# Nanobody variants against a YmaF family protein

The site on this YmaF family protein posed a mixed chemical problem. Its strands carried aliphatic side chains and a tyrosine alongside a glutamate and an arginine, so a binder had to cover greasy surface while leaving those charges either paired or wet.

Target sequence: MDNPNQNLSNNAKQTHVHEIQGSVEIAEQNDPHSHRFATISGEAIPYGMDHYHEVSFKTDFFREHYHEFQGHTTTAIPIGNSHLHYLESVTTANAGHKHGFRFATLIDDPTSGQH

Starting nanobody (VHH): EVQLLESGGGEVQPGGSLRLSCAASGFTAITLSMSWYRQAPGKQREWVSNIYYDGITEYAESVKGRFTISRDNAKNTLYLQMSSLRAEDTAVYYCATFTLYVSGGSVTFTDYWGQGTLVTVKP

Here is the predicted structure of the unmutated complex.
């Protein structure tokens, strides 16, 4: 068991985050359309000897609506001396439909240089 | 290029079992997810199951508890163990991968699909 103050990781903790951007899959047979999203992940959340990140976003507003998502990535996928993460899911429903999406994060490189 | 080859389809009685395999071959790539889809005659293709890079699995509600996805990373082979088969499971089953290539500092993503294997559940 870790020190409770260290386990209150939000108090002192900055690990790393990933930039996220993409487009959702086209949906709606009668009005085919897509939405874009761009966000920053949450900080790394430990999972055994690995980690994952929370993801939350709203898409752009298009065709008089937007969609949302909350979830988390896979654990780290090594790329050279760094890593990225993957997520495949569906948005919330709005205006009677949902959109599937998938993305890989950008590599953890711009701010930490930890790998 | 990556090639996917499904096998293990065939005819089976209701309540029976089959194990589908999907062998991947080709250039080295990182597989972000592997999936099974199916398409019954006259129907749209539907998602069946996913397994992600980290081993987390997901299933369509219609197959939960009856189908199990798994993989052998050393052989780049995906499996679908099907049990308690029903007439509505009759379909062509496809495997698919979503892969990542890193080359010359660039990262690209590619979907690959197999040709499908037919599963028929007899009356």
């Amino acid at each position: 068991m870790d020190n409770p103050n260290q386990n209150l990781s939000n108090n002192a903790k900055q690990t790393h985050v990933h930039e996220i951007q993409g487009s959702v899959e086209i949906a709606e047979q009668n009005d085919p359309h897509s939405h874009r999203f761009a966000t920053i992940s949450g900080e790394a959340i430990p999972y055994g000897m690995d980690h994952y990140h929370e993801v939350s976003f709203k898409t752009d507003f298009f065709r008089e609506h937007y969609h949302e998502f909350q979830g988390h990535t896979t654990t780290a996928i090594p790329i050279g001396n760094s890593h990225l993460h993957y997520l495949e899911s569906v948005t919330t429903a709005n205006a009677g439909h949902k959109h599937g999406f998938r993305f890989a994060t950008l590599i953890d490189d711009p701010t930490s240089g930890q790998h | 290029e990556v090639q996917l080859l499904e096998s293990g389809g065939g005819e089976v009685q209701p309540g029976g079992s089959l194990r589908l395999s999907c062998a991947a071959s080709g250039f080295t790539a990182i597989t972000l997810s592997m999936s099974w889809y199916r398409q019954a005659p006259g129907k749209q293709r539907e998602w069946v199951s996913n397994i992600y890079y980290d081993g987390i699995t997901e299933y369509a509600e219609s197959v939960k508890g009856r189908f199990t996805i798994s993989r052998d990373n050393a052989k780049n082979t995906l499996y679908l163990q099907m049990s308690s088969l029903r007439a509505e499971d009759t379909a062509v089953y496809y495997c698919a991968t979503f892969t990542l290539y890193v080359s010359g500092g660039s990262v690209t993503f590619t979907d690959y699909w197999g040709q499908g294997t037919l599963v028929t559940v007899k009356p």

Every structure and binding outcome here came from computation, with no experimental measurement behind it. Each mutant was made from, and compared with, the reference, meaning the best design so far (initially the starting nanobody). All changes were in the binder, and target residues are labelled as such.

## Y53F + F109V + D111E

This mutant was predicted to underperform the reference. Y53 had rested on target I77 and P78, F109 had covered target A104, and D111 had formed a salt bridge with target R102. Removing a hydroxyl, shrinking a hydrophobe and lengthening an acid left no reliable pose, so the blame could not be divided.

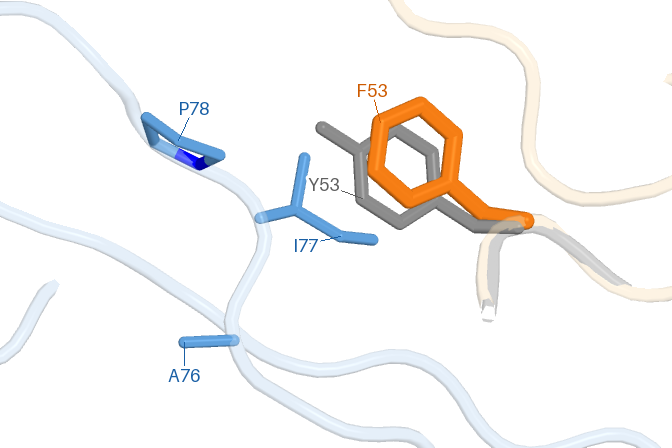
Y53F is overlaid on the reference pose near target A76, I77 and P78, with the old side chain gray, the new one orange and target residues blue. These views use one predicted model apiece and draw its polar contacts as dashes; the description keeps to bonds found in a majority of the models.

## L32K + Y52R

Against the reference, this mutant's predicted hold was looser. Both original residues had touched target Y86, and Y52 also met target T74 and hydrogen-bonded to the backbone of target E88. No dependable placement emerged. Burying two cations beside the ring may have cost more than the nearby glutamate could repay.

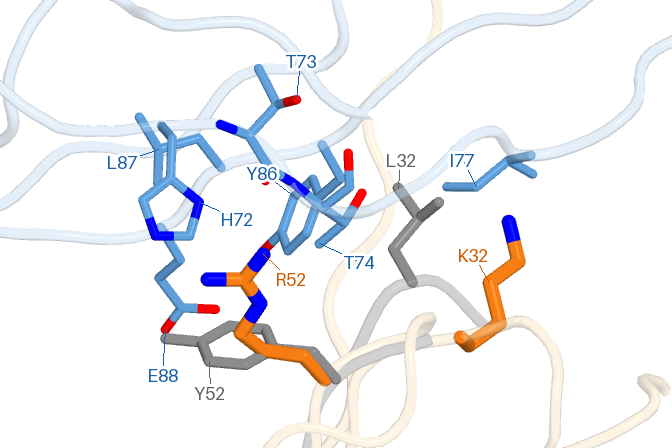
Y52R + L32K is overlaid on the reference pose near target T74, I77, Y86 and E88.

## N50Y + D54N + F98D

With these changes in place, predicted binding fell. N50 had grazed target E88, D54 had hydrogen-bonded to the backbone of target T75, and F98 had lain against target Y86 and R102. The new geometry was uncertain, leaving added bulk at 50, lost charge at 54 and an acid at 98 all suspect.

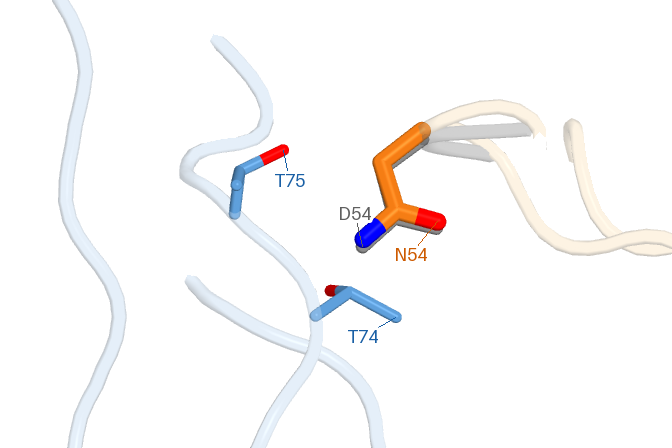
D54N is superimposed on the reference pose beside target T74 and T75.

## L32I + D54Q

The model ranked this mutant below the reference. Isoleucine moved the branch point of the side chain facing target Y86, while glutamine put a longer, neutral group at target T74 and T75. Both contacts may have depended on exact shape, though no trustworthy pose confirmed that.

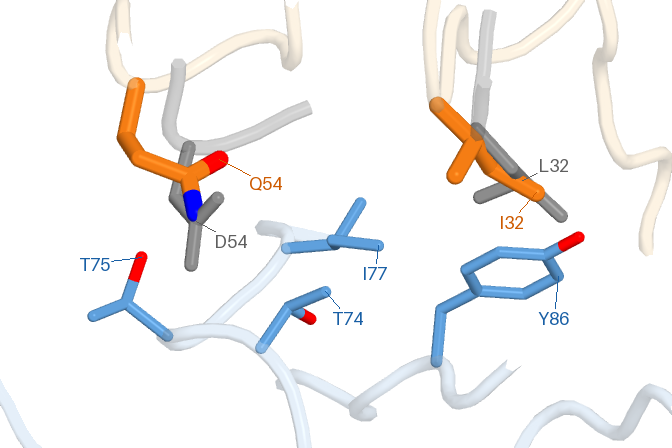
D54Q + L32I is shown with target T74, T75, I77 and Y86.

## F98L + L100V

The modelled grip of this mutant was weaker than the reference's. F98 had covered target Y86 and R102, and L100 had leaned on target L84. The replacements stayed hydrophobic but were smaller, which perhaps loosened CDR3 packing; their positions could not be established.

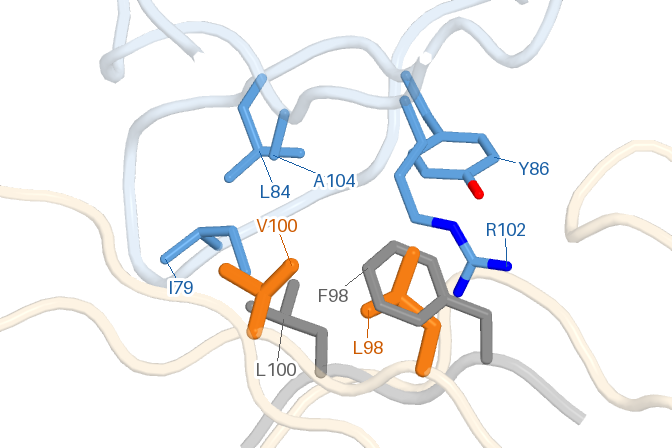
F98L + L100V appears among target I79, L84, Y86, R102 and A104.

## Y52K + D54T

Expected binding dropped with this pair. Lysine removed the ring that had spanned target T74, Y86 and E88, and threonine removed the carboxylate by the target T75 backbone. The complex was poorly defined, but disturbing both CDR2 contacts was a plausible cause.

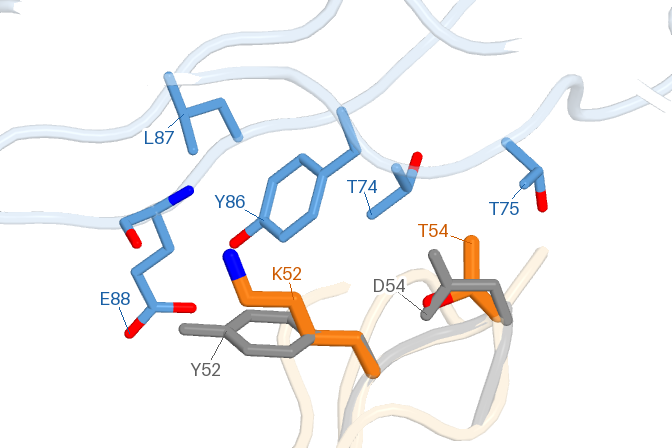
Y52K + D54T is laid onto the reference pose near target T74, T75, Y86 and E88.

## S33E + F98M

This mutant fell short of the reference in the prediction. S33 had hydrogen-bonded to target E88, so glutamate probably set one acid against another. Methionine also gave up the flat ring beside target Y86 and R102. Neither new side chain could be located with confidence.

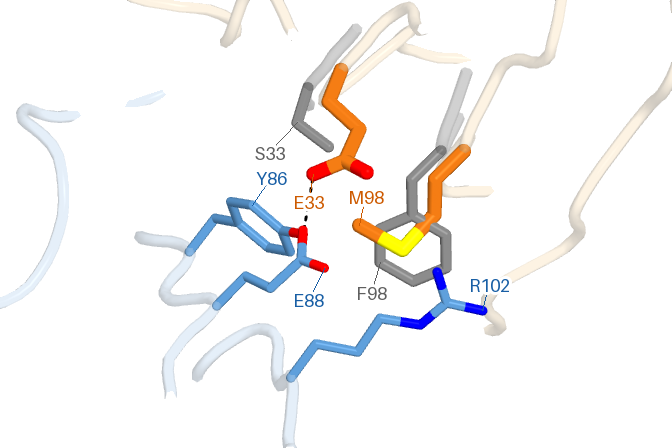
F98M + S33E is shown with target Y86, E88 and R102.

## S33T + Y53R

Judged against the reference, the computed hold was looser. Threonine kept a hydroxyl but added a methyl near target Y86 and E88, while arginine brought charge to the nonpolar target I77 and P78. Crowding or mismatched polarity could have been responsible, although the binding mode remained unresolved.

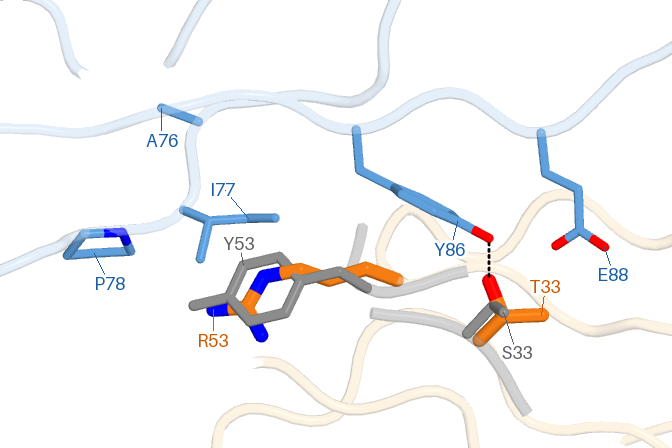
Y53R + S33T appears beside target I77, P78, Y86 and E88.

## I30F + L32A

With this pair installed, modelled binding declined. I30 had sat on target I77, and L32 on target Y86. Enlarging one CDR1 hydrophobe apparently did not compensate for trimming the other, and no convincing pose resulted. The starting nanobody remained the reference.

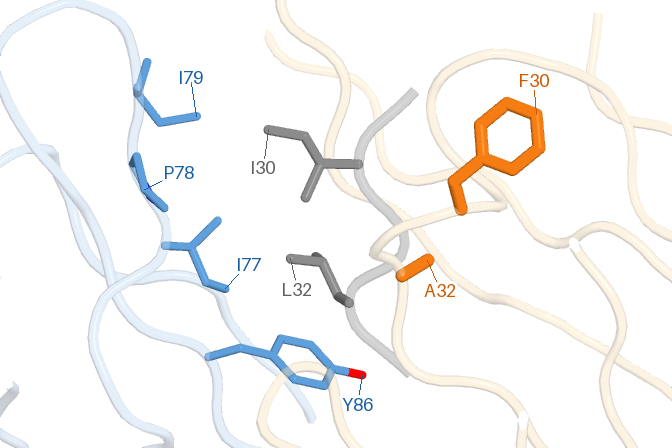
I30F + L32A is overlaid on the reference pose near target I77, P78, I79 and Y86.

## N50T + Y52L + F98A

This mutant was predicted to outperform the reference by a wide margin, and all three changes were carried forward. L52 kept contact with target T74 and E88 but gave up tyrosine's backbone hydrogen bond and its packing against target Y86. T50, like the asparagine before it, only brushed target E88.

A98 hardly reached target Y86 and R102, but binder F109 now packed against both, apparently filling the vacancy. A compact leucine may have let CDR2 seat better, though no single change could be credited.

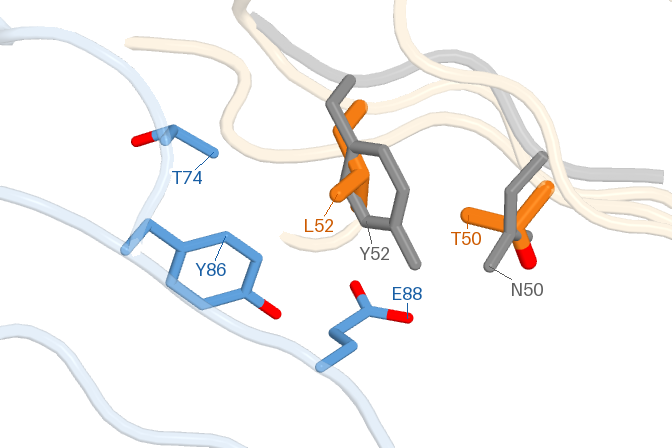
Y52L + N50T is shown with target T74, Y86 and E88.

## I30E + L32I + D54F

Against the new reference, this mutant's predicted hold was far looser. Glutamate put charge where I30 had met target I77, isoleucine reshaped the contact with target Y86, and phenylalanine's side chain could not hydrogen-bond to the target T75 backbone. Without a reliable pose, these remained likely explanations only.

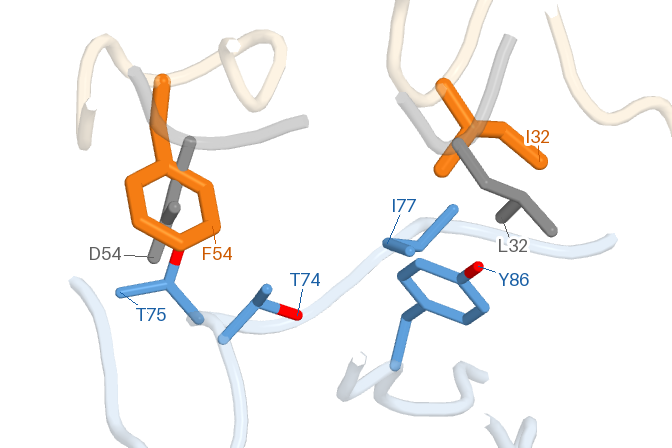
D54F + L32I is superimposed on the reference pose near target T74, T75, I77 and Y86.

## Y53W + D54S

With these changes, computed binding fell sharply. Y53 had lain on target I77, while D54 fitted against target T74 and T75 and bonded to the latter's backbone. Tryptophan may have been too large or serine too short; the model settled on no clear arrangement.

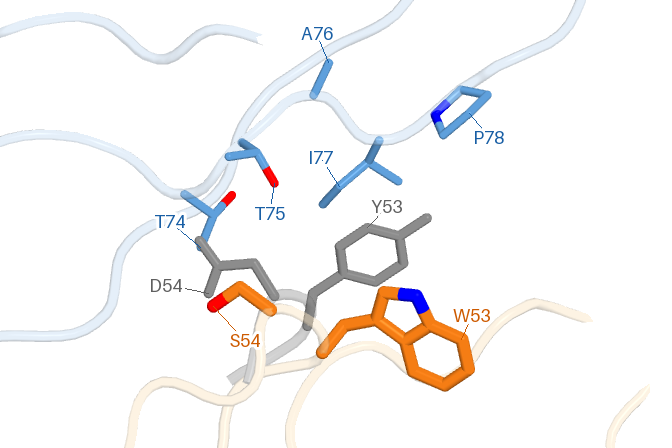
Y53W + D54S is laid onto the reference pose along target T74 through P78.

## S33H + L100Y

This mutant was modelled as far inferior to the reference. S33 had supplied a hydrogen bond to target E88, and L100 a nonpolar contact with target L84. Rings at both positions suggested crowding, but the pose was too uncertain to show it.

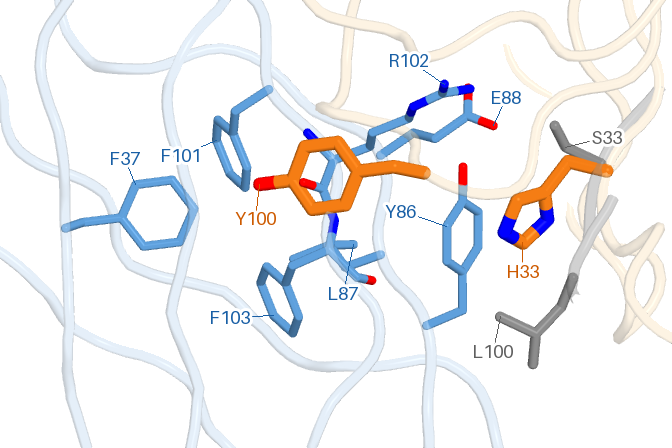
L100Y + S33H is overlaid on the reference pose with target residues including F37, Y86, E88 and R102.

## L52Y + A98L + D111E

Compared with the reference, the expected grip was much weaker. L98 packed against target Y86 and R102, and E111 kept the salt bridge to target R102. However, Y52 merely skimmed target E88 and lacked leucine's contact with target T74. The hydrogen bonds from S33 to target E88 and from D54 to target T75 also vanished, suggesting that the combined extra bulk had shifted the binder.

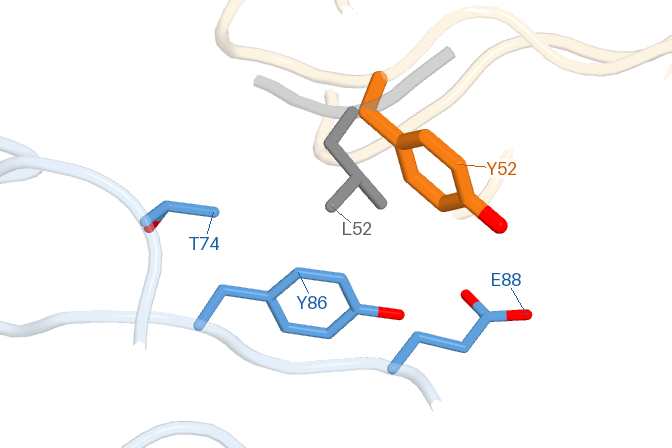
L52Y appears beside target T74, Y86 and E88.

## T50N + T99V

With this pair in place, predicted binding rose, and the mutant became the reference. T50 had scarcely reached target E88, whereas N50 hydrogen-bonded to it, as suits an amide facing a carboxylate. The starting design had lacked this bond despite carrying N50, so its surroundings seemed to matter. Neither residue at 99 touched the target consistently, leaving any contribution there unexplained.

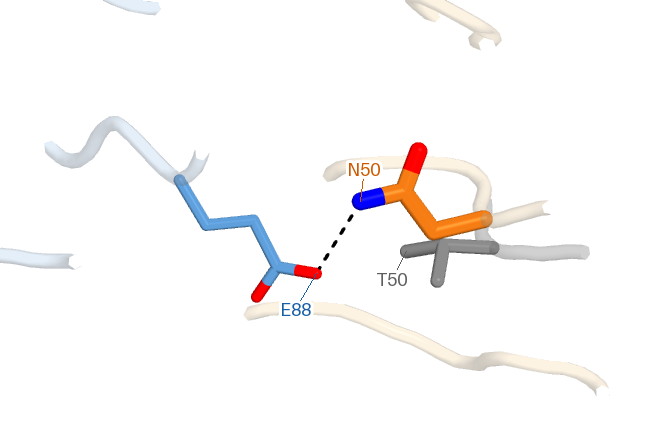
T50N is shown with target E88.

## A98F + V107L

This mutant outperformed the reference in the prediction and replaced it. F98 restored packing against target Y86 and R102, plausibly because a broad ring suits both tyrosine and arginine, while F109 lost its contacts with target Y86 and F103. Position 107 stayed peripheral, grazing target L84 and A104 as valine and target I79 and L84 as leucine. The contacts pointed toward F98, but its effect was not isolated.

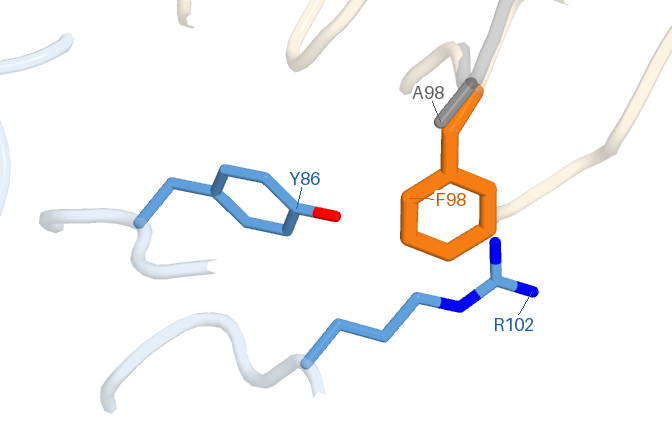
A98F appears with target Y86 and R102.

## L32S + Y53F

Judged against the reference, this mutant's modelled hold was far looser, and neither change was kept. Serine removed the hydrophobe on target Y86, and phenylalanine dropped the hydroxyl from the ring on target I77. No credible pose separated their effects.

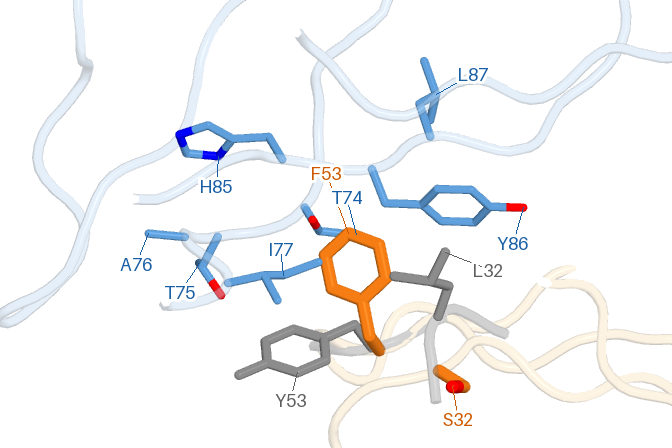
Y53F + L32S is overlaid on the reference pose with target residues including T74, I77 and Y86.

## The final design and what the target favored

The best design overall came from the A98F + V107L mutant: EVQLLESGGGEVQPGGSLRLSCAASGFTAITLSMSWYRQAPGKQREWVSNILYDGITEYAESVKGRFTISRDNAKNTLYLQMSSLRAEDTAVYYCATFVLYVSGGSLTFTDYWGQGTLVTVKP

It had a confidently modelled interface and was predicted to bind far better than the start. Because N50 and F98 had both returned, the net difference was Y52L + T99V + V107L.

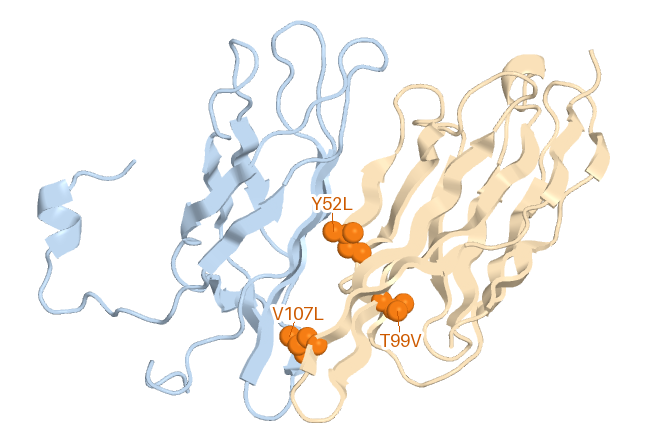
The whole final complex is shown with the target pale blue, the binder pale orange and side chains differing from the start as orange spheres.

The predictions favored hydrophobic cover along the strands: I30 and Y53 on target I77, V102 on target I79, L32 on target Y86, and F109 on target A104. They preferred designs with a compact leucine at 52, against target T74, Y86 and E88, and a phenylalanine over target Y86 and R102, supplied by position 98 in the best design. Short polar side chains completed the interface, with S33 and N50 bonding to target E88, D54 to the target T75 backbone, and D111 pairing with target R102.

The predictions disfavored mutants that put charge at binder positions 30, 32, 52 or 53, enlarged S33, or replaced D54. Even conservative swaps at L32 and Y53 appeared only in losing mutants. Since changes always came in groups, these warnings applied to combinations, but the favored pattern was nonpolar side chains on the greasy surface and short, well-matched partners for the charges and exposed backbone.